# Nanobody substitutions against a Candidatus Aerophobetes cyclase

The target is a cyclase from Candidatus Aerophobetes bacterium Ae_b3b.

Target sequence: MTRIEDSVDINVAPEKVSQYLWNASNLPNHLPISDIEMLEESKEVVKFRHKITAAGRTMNVVCEMRQPELNRKIAFKTVEGMRVEGTWLLEPTKKGTKLTAVIEYTPPGWIFGPILDKLKIKKEMGRMYTESLQKLKKTLEWKIARSLKE

Starting nanobody: QVQLQESGGGLVQPGGSLRLSCAASGFTFSNYYMSWVRQAPGEGREWVSGISALGGFTDYADSVKGRFTIARDNVKNTLYLLMDSLKSDDTAVYYCAKSDFYGGDLRDSDVDSWGQGTQVTVSS

The predicted pose of the binder on its target:
Amino acid sequence: MTRIEDSVDINVAPEKVSQYLWNASNLPNHLPISDIEMLEESKEVVKFRHKITAAGRTMNVVCEMRQPELNRKIAFKTVEGMRVEGTWLLEPTKKGTKLTAVIEYTPPGWIFGPILDKLKIKKEMGRMYTESLQKLKKTLEWKIARSLKE
Amino acid sequence: QVQLQESGGGLVQPGGSLRLSCAASGFTFSNYYMSWVRQAPGEGREWVSGISALGGFTDYADSVKGRFTIARDNVKNTLYLLMDSLKSDDTAVYYCAKSDFYGGDLRDSDVDSWGQGTQVTVSS
């Protein structure tokens, strides 16, 4: 299990950030996933299928999201395919939200090699999630800024 | 190209009922949240109701809660608004909207695409 943790401050209220993250169709905007198919949906659980490409290979994944704490914590995990578990933590701030992503994953066996290769993969995955958080910030802040000008 | 076409508006007496429809094309309808938004003469747009991608959850503005019902048919790619107990304050152009958000303070900039609108007029 490899662990990644990173944070970003978003000048948007936690309720809006939470709604954006809960909508699975928004995930391709900040993560390298595609081909979303919704399987199950309620206020308590969202389950969907998607594709992810890593190291030139495309994998099918089924992901499940739950909200242990409404607008404060979103837990997600894969239930089929590559093993990923994670949590988005939404902390209210004076200007909006501090969004923290805590992610644990097991790289697929076909990308395992010497320990140095595993460290390179960890660095690449860490950069991907850091970039994801920055894309989320830009998108959400742009949508709110545009709304205020209307 | 995303296309949204509303229909089912008209003139109705207070206490009456209408059913609005919105035919959707140009996107995978079952993957997206949808909303109804209305605009009364001389006023800004007001969010009315929203529905999640599979219809698993819905929300309503307080002004319509208990009187309006949002629904969707993902086989026919159609969004519905069932309006009961209509009041003169419900007179407006009603728009179908595709958005990243389904509830609460939905602004124009939160909407990816709009339909042309359908007029609902409630008068005696």

All structures and changes in binding are computed predictions, unconfirmed by measurement.

## The CDR3 and CDR2 loops

In round 1, following p.Gly103Ile in CDR3, the binder is predicted to bind far less tightly than the starting design, which remains the current lead. Gly103 has no stable target contact, and the variant cannot be placed reliably. Contacts do not explain the loss, though the loop may need glycine's flexibility.

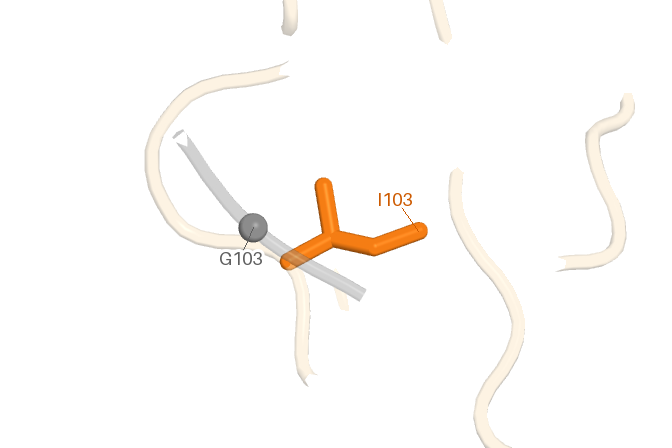
The p.Gly103Ile site, with no target residue near enough to draw; close-ups show the old side chain in gray, the new in orange and target residues in blue. Dashes in these pictures mark polar contacts in a single prediction; the text counts only contacts that most of the models share.

In round 2, the predicted outcome of p.Gly56Asn in CDR2 is a large loss of target engagement. The Gly56 backbone hydrogen-bonds to Glu41 on a target strand, whereas the variant has no dependable pose. This turn may require a backbone shape that suits glycine.

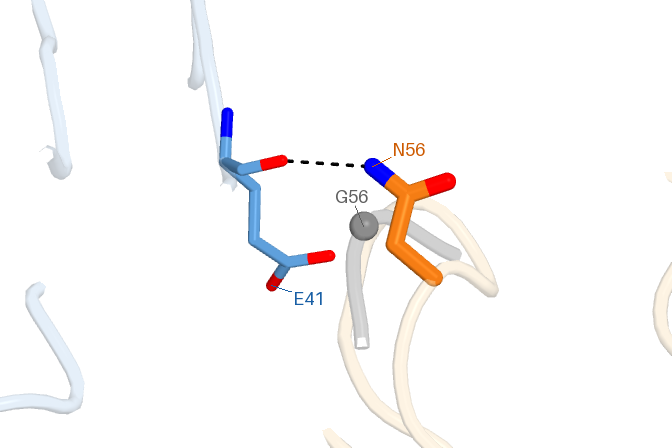
Binder p.Gly56Asn beside target Glu41.

With p.Phe57Ile in CDR2 in round 3, the binder is expected to bind better, and it becomes the current lead. Phe57 lies against target Glu41, Ser42 and Lys43, and isoleucine keeps the latter two contacts. In CDR3, Tyr102 and Gly103 now engage target Gln19, while Ser109 trades hydrogen bonds to target Ser147 and Glu150 for one to Lys143. The smaller side chain may let both loops settle more favorably.

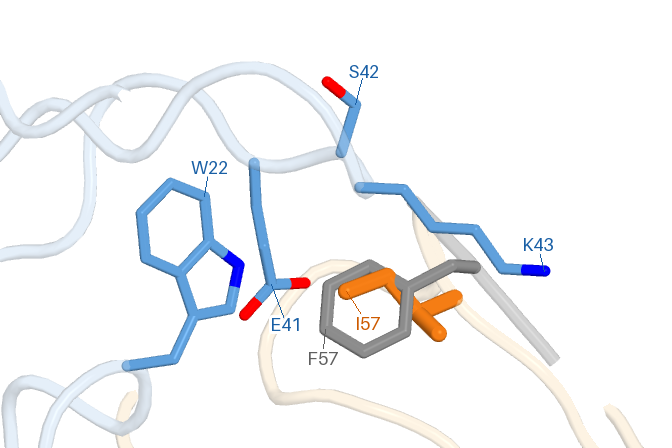
Binder p.Phe57Ile with target Trp22, Glu41, Ser42 and Lys43.

## CDR1 and CDR3 along target residues 15 to 26

In round 4, p.Tyr33Thr in CDR1 renders the binder more potent in predicted binding and is carried forward. Tyr33 rests against target Asn23, which threonine only grazes. The pose shifts: binder Asn31 gives up hydrogen bonds to target Ser25 and Ile36, instead bonding to Asn23 through its backbone and resting against Ser25. Binder Asp100 also gains packing against target Lys143. Removing the ring probably permits this new seating.

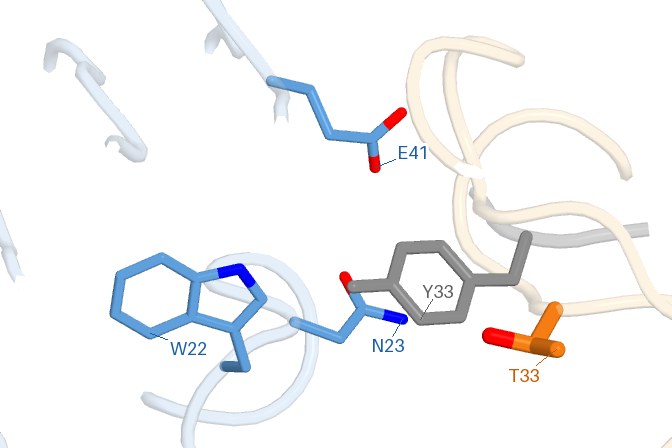
Binder p.Tyr33Thr with target Trp22, Asn23 and Glu41.

Modeling in round 5 suggests that, upon p.Asp105Asn in CDR3, the binder loses much of its affinity. Asp105 lightly contacts target Lys16, and asparagine skims both Glu15 and Lys16. Binder Ser52 also stops packing against target Glu41. Removing a negative charge near the lysine may cost more than such slight contact implies.

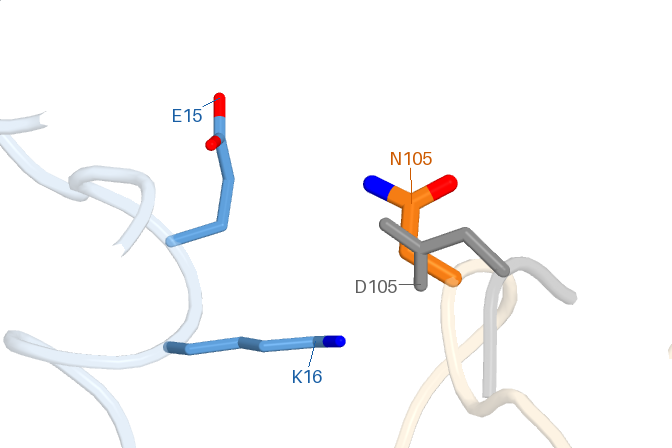
Binder p.Asp105Asn near target Glu15 and Lys16.

Following p.Phe101Leu in CDR3 in round 6, the binder is predicted to bind far less tightly. In the current lead, Phe101 contacts target Lys16, Leu140 and Ile144, spanning two helices. Leucine reaches only Lys16, Gln19 and Tyr20, and binder Asn31 returns to its earlier hydrogen bonds. Hydrophobicity alone seems insufficient without the ring's reach.

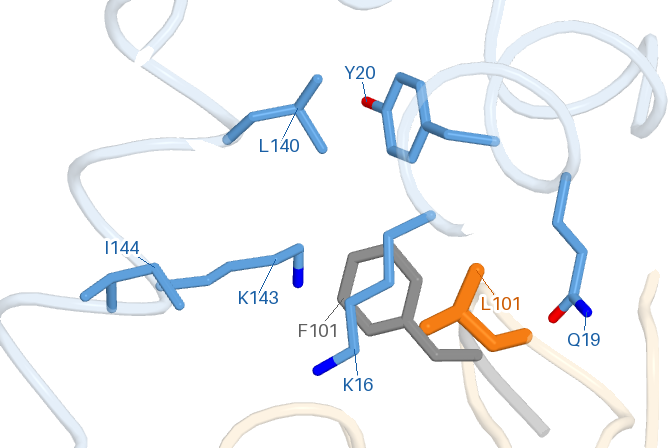
Binder p.Phe101Leu among target Lys16, Gln19, Tyr20, Leu140, Lys143 and Ile144.

## CDR2 and CDR1 at the target strand and nearby loop

In round 7, the computed outcome of p.Gly56Ala is a large loss of engagement. The current lead bonds to target Glu41 through the Gly56 backbone, but the variant yields no reliable complex. Since asparagine also fares badly, even a small side chain appears to disturb this turn.

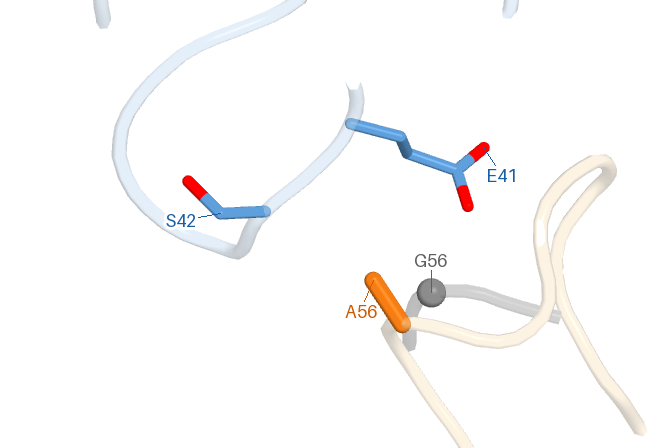
Binder p.Gly56Ala beside target Glu41 and Ser42.

With the reversion p.Ile57Phe in round 8, the binder is expected to bind far worse. Ile57 lies against target Ser42 and Lys43, and restoring the ring leaves the pose uncertain. The starting design accommodates Phe57, so its cost may be greater alongside Thr33.

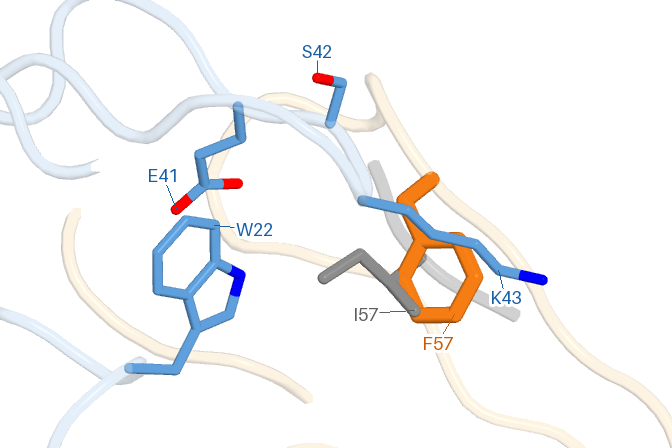
Binder p.Ile57Phe with target Trp22, Glu41, Ser42 and Lys43.

In round 9, p.Thr33Ser renders the binder far less potent in predicted binding. Both side chains only brush target Asn23, so direct contact does not explain the difference. However, binder Asn31 loses its bond to Asn23, and binder Asp100 its packing against target Lys143. Threonine may be small enough to allow the shifted pose while its methyl group helps sustain it.

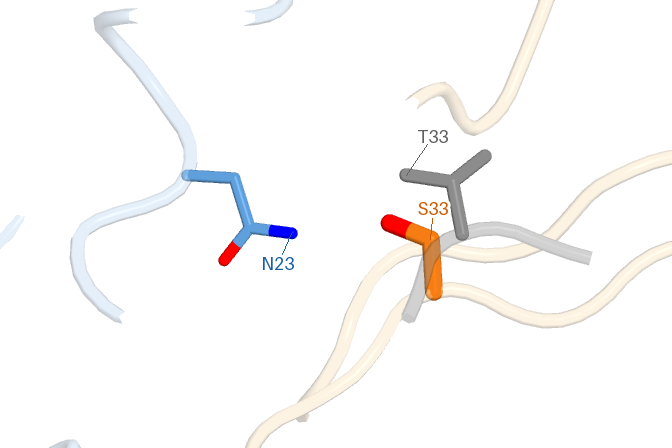
Binder p.Thr33Ser beside target Asn23.

## CDR3 and the target helices

Modeling in round 10 suggests that, upon p.Asp110Glu in CDR3, the binder gains affinity, and this variant becomes the current lead. Glu110 preserves the salt bridge that Asp110 makes with target Lys16 and adds packing against Lys16 and Ile144. Binder Phe101 also gains contact with target Lys143. The extra methylene plausibly improves the fit between the helices without sacrificing charge.

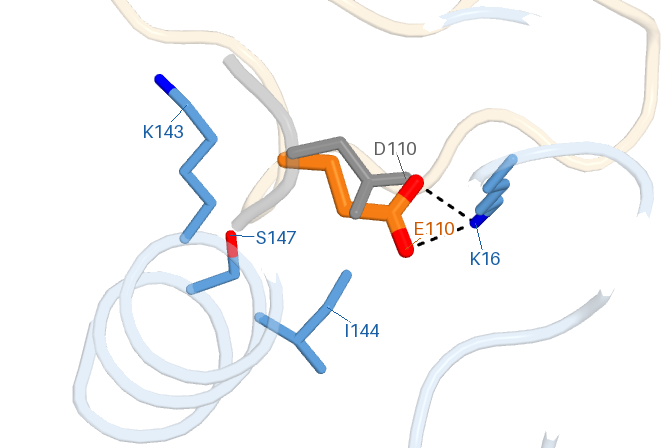
Binder p.Asp110Glu with target Lys16, Lys143, Ile144 and Ser147.

Following p.Gly103Ile on this lead in round 11, the binder is predicted to bind far less tightly. Glycine makes no lasting target contact, and isoleucine merely grazes target Gln19. Binder Leu54 and Phe101 gain some packing, but binder Asn31 loses its hydrogen bonds to target Asn23 and Ser25. A branched residue here may reshape CDR3 and thereby displace CDR1.

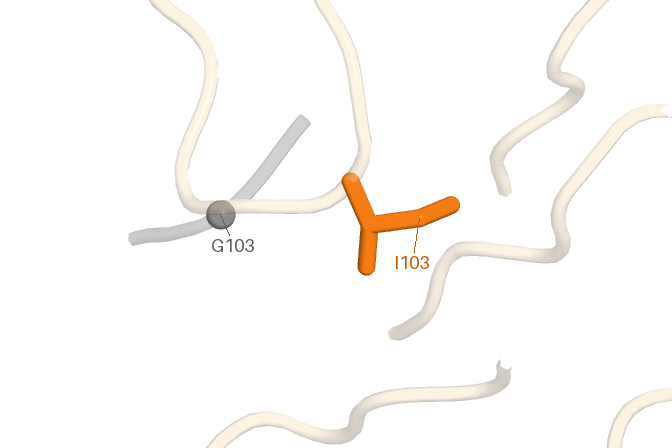
The p.Gly103Ile site, with the old binder laid onto the new pose and no target residue near enough to draw.

## Contacts at target Glu41 and across the helical face

In round 12, the predicted outcome of p.Ser52Lys in CDR2 is a large loss of engagement. Ser52 both touches and hydrogen-bonds to target Glu41. Lysine keeps only the packing and forms no salt bridge despite its complementary charge, while binder Asn31 moves from target Asn23 and Ser25 to Ile36. A short, well-placed donor seems to suit this site better than a long cation.

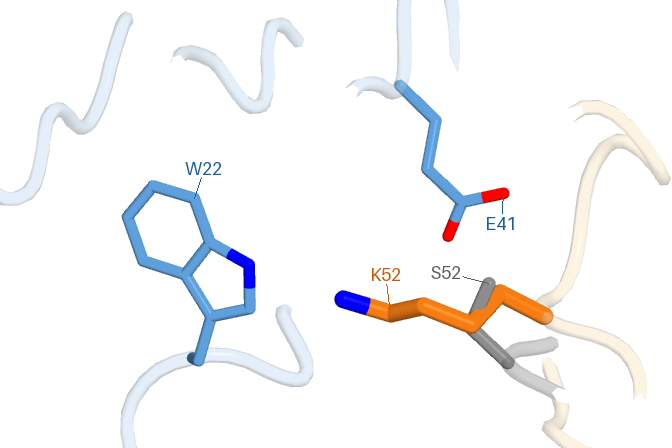
Binder p.Ser52Lys near target Trp22 and Glu41.

With p.Asp112Tyr in CDR3 in round 13, the binder is expected to bind far worse. Asp112 forms a salt bridge with target Arg146, whereas tyrosine only skims Lys143. Packing is also lost between binder Asp100 and target Lys143, and between binder Phe101 and target Leu140. A neutral ring is probably a poor replacement for an acid beside this basic helix.

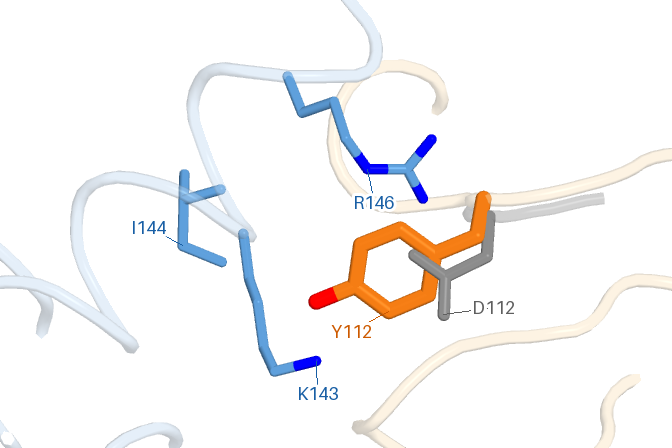
Binder p.Asp112Tyr with target Lys143, Ile144 and Arg146.

In round 14, p.Gly55Ala in CDR2 renders the binder less potent in predicted binding. The backbone hydrogen bond to target Glu41 survives, but binder Ser52 no longer packs against that glutamate. The added methyl may distort the turn, though the penalty is smaller than at position 56.

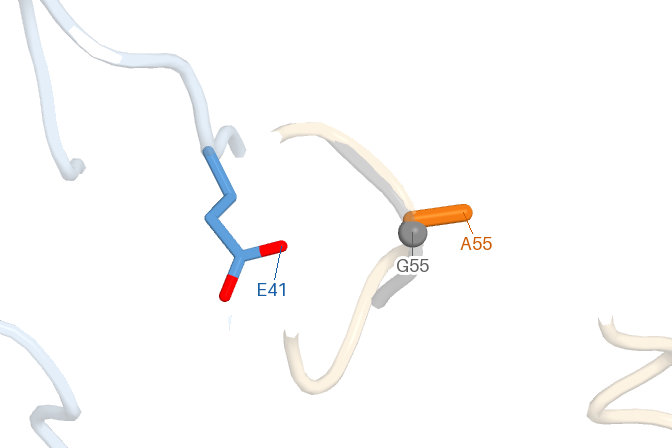
Binder p.Gly55Ala beside target Glu41.

Modeling in round 15 suggests that, upon p.Phe101Glu, the binder loses much of its affinity. Phe101 nestles among target Lys16, Leu140, Lys143 and Ile144, and the variant has no trustworthy pose. Despite the flanking lysines, this patch probably presents mostly hydrocarbon, where burying a carboxylate would be costly.

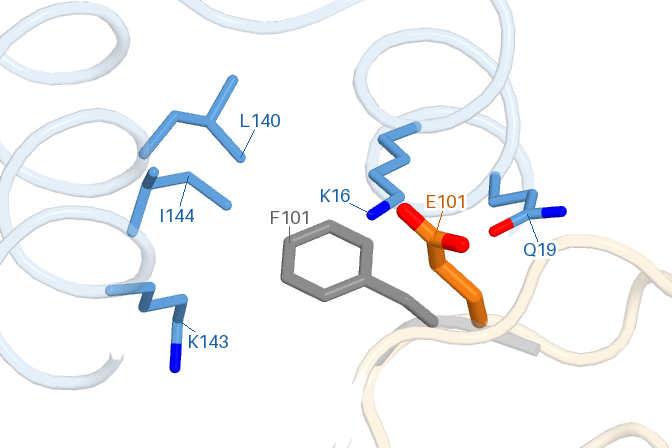
Binder p.Phe101Glu laid onto the earlier design's pose, with target Lys16, Gln19, Leu140, Lys143 and Ile144.

Following p.Leu54Val in CDR2 in round 16, the binder is predicted to bind less tightly. Valine retains leucine's packing against target Met38 and Glu41 and its backbone bond to Glu41. However, binder Ala53 loses its hydrogen bond to that glutamate, and binder Ser52 its packing. Branching close to the backbone may alter the loop's shape.

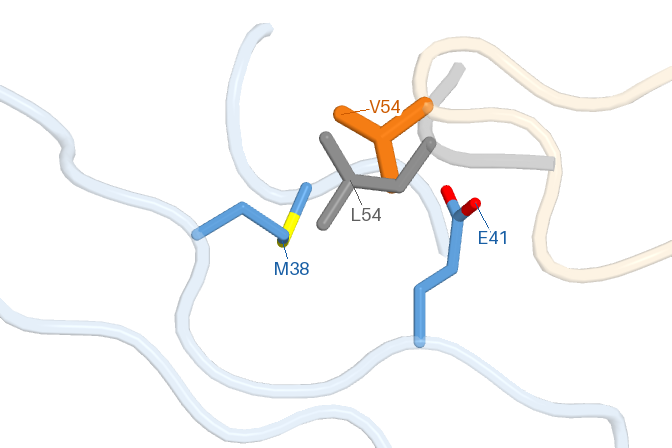
Binder p.Leu54Val with target Met38 and Glu41.

In round 17, the computed outcome of p.Gly56Ala, now alongside Glu110, is a large loss of engagement. Alanine keeps the backbone bond to target Glu41 and adds packing against it. Yet binder Asn31 exchanges its hydrogen bonds to target Asn23 and Ser25 for one to Ile36. The added contact may come at the expense of the binder's overall seating.

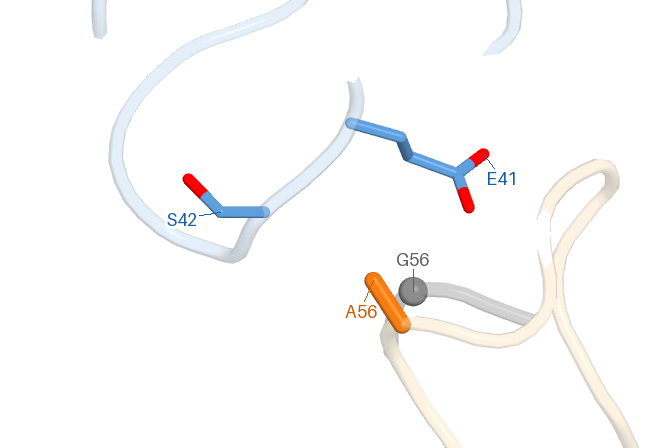
Binder p.Gly56Ala next to target Glu41 and Ser42.

With p.Glu110Trp in round 18, the binder is expected to bind far worse. Tryptophan keeps the packing against target Lys16 and Ile144 and also reaches Ser147, but the salt bridge to Lys16 disappears. Binder Asn31 again loses its bonds to target Asn23 and Ser25. More surface apparently cannot replace the charge, and the bulk may itself disturb the pose.

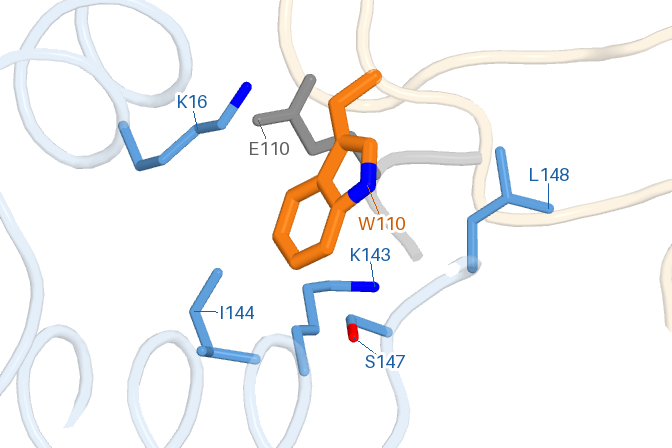
Binder p.Glu110Trp, with the old binder laid onto the new pose, near target Lys16, Lys143, Ile144, Ser147 and Leu148.

## The whole interface

The best design is the lead from round 10, carrying p.Tyr33Thr, p.Phe57Ile and p.Asp110Glu. It is predicted to bind far better than the starting nanobody, and its interface is modeled with confidence.

Final nanobody: QVQLQESGGGLVQPGGSLRLSCAASGFTFSNYTMSWVRQAPGEGREWVSGISALGGITDYADSVKGRFTIARDNVKNTLYLLMDSLKSDDTAVYYCAKSDFYGGDLRDSEVDSWGQGTQVTVSS

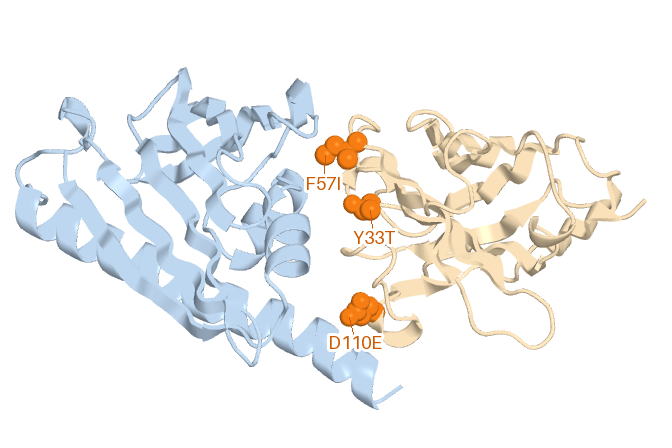
The final complex, with the target in pale blue, the binder in pale orange and side chains that differ from the start as orange spheres.

At the target helices, the predictions favor an aromatic anchor surrounded by acids. Binder Phe101 covers target Leu140, Ile144 and the adjacent lysines, while binder Asp100, Glu110 and Asp112 pair with target Lys143, Lys16 and Arg146, respectively. Binder Asp105 is also favored near Lys16, and binder Tyr102 engages target Gln19.

At the target strand, they favor a compact CDR2 turn that holds target Glu41 through Ser52 and the backbone of residues 53 to 56. Leucine is preferred to valine at binder position 54, and isoleucine to phenylalanine at 57. In CDR1, threonine at 33 outperforms both tyrosine and serine, probably by helping Asn31 sit against target Asn23 and Ser25.

The predictions argue against adding side chains at binder Gly55, Gly56 or Gly103, placing a long residue at 52, removing the ring at 101, or giving up the negative charge at 105, 110 or 112.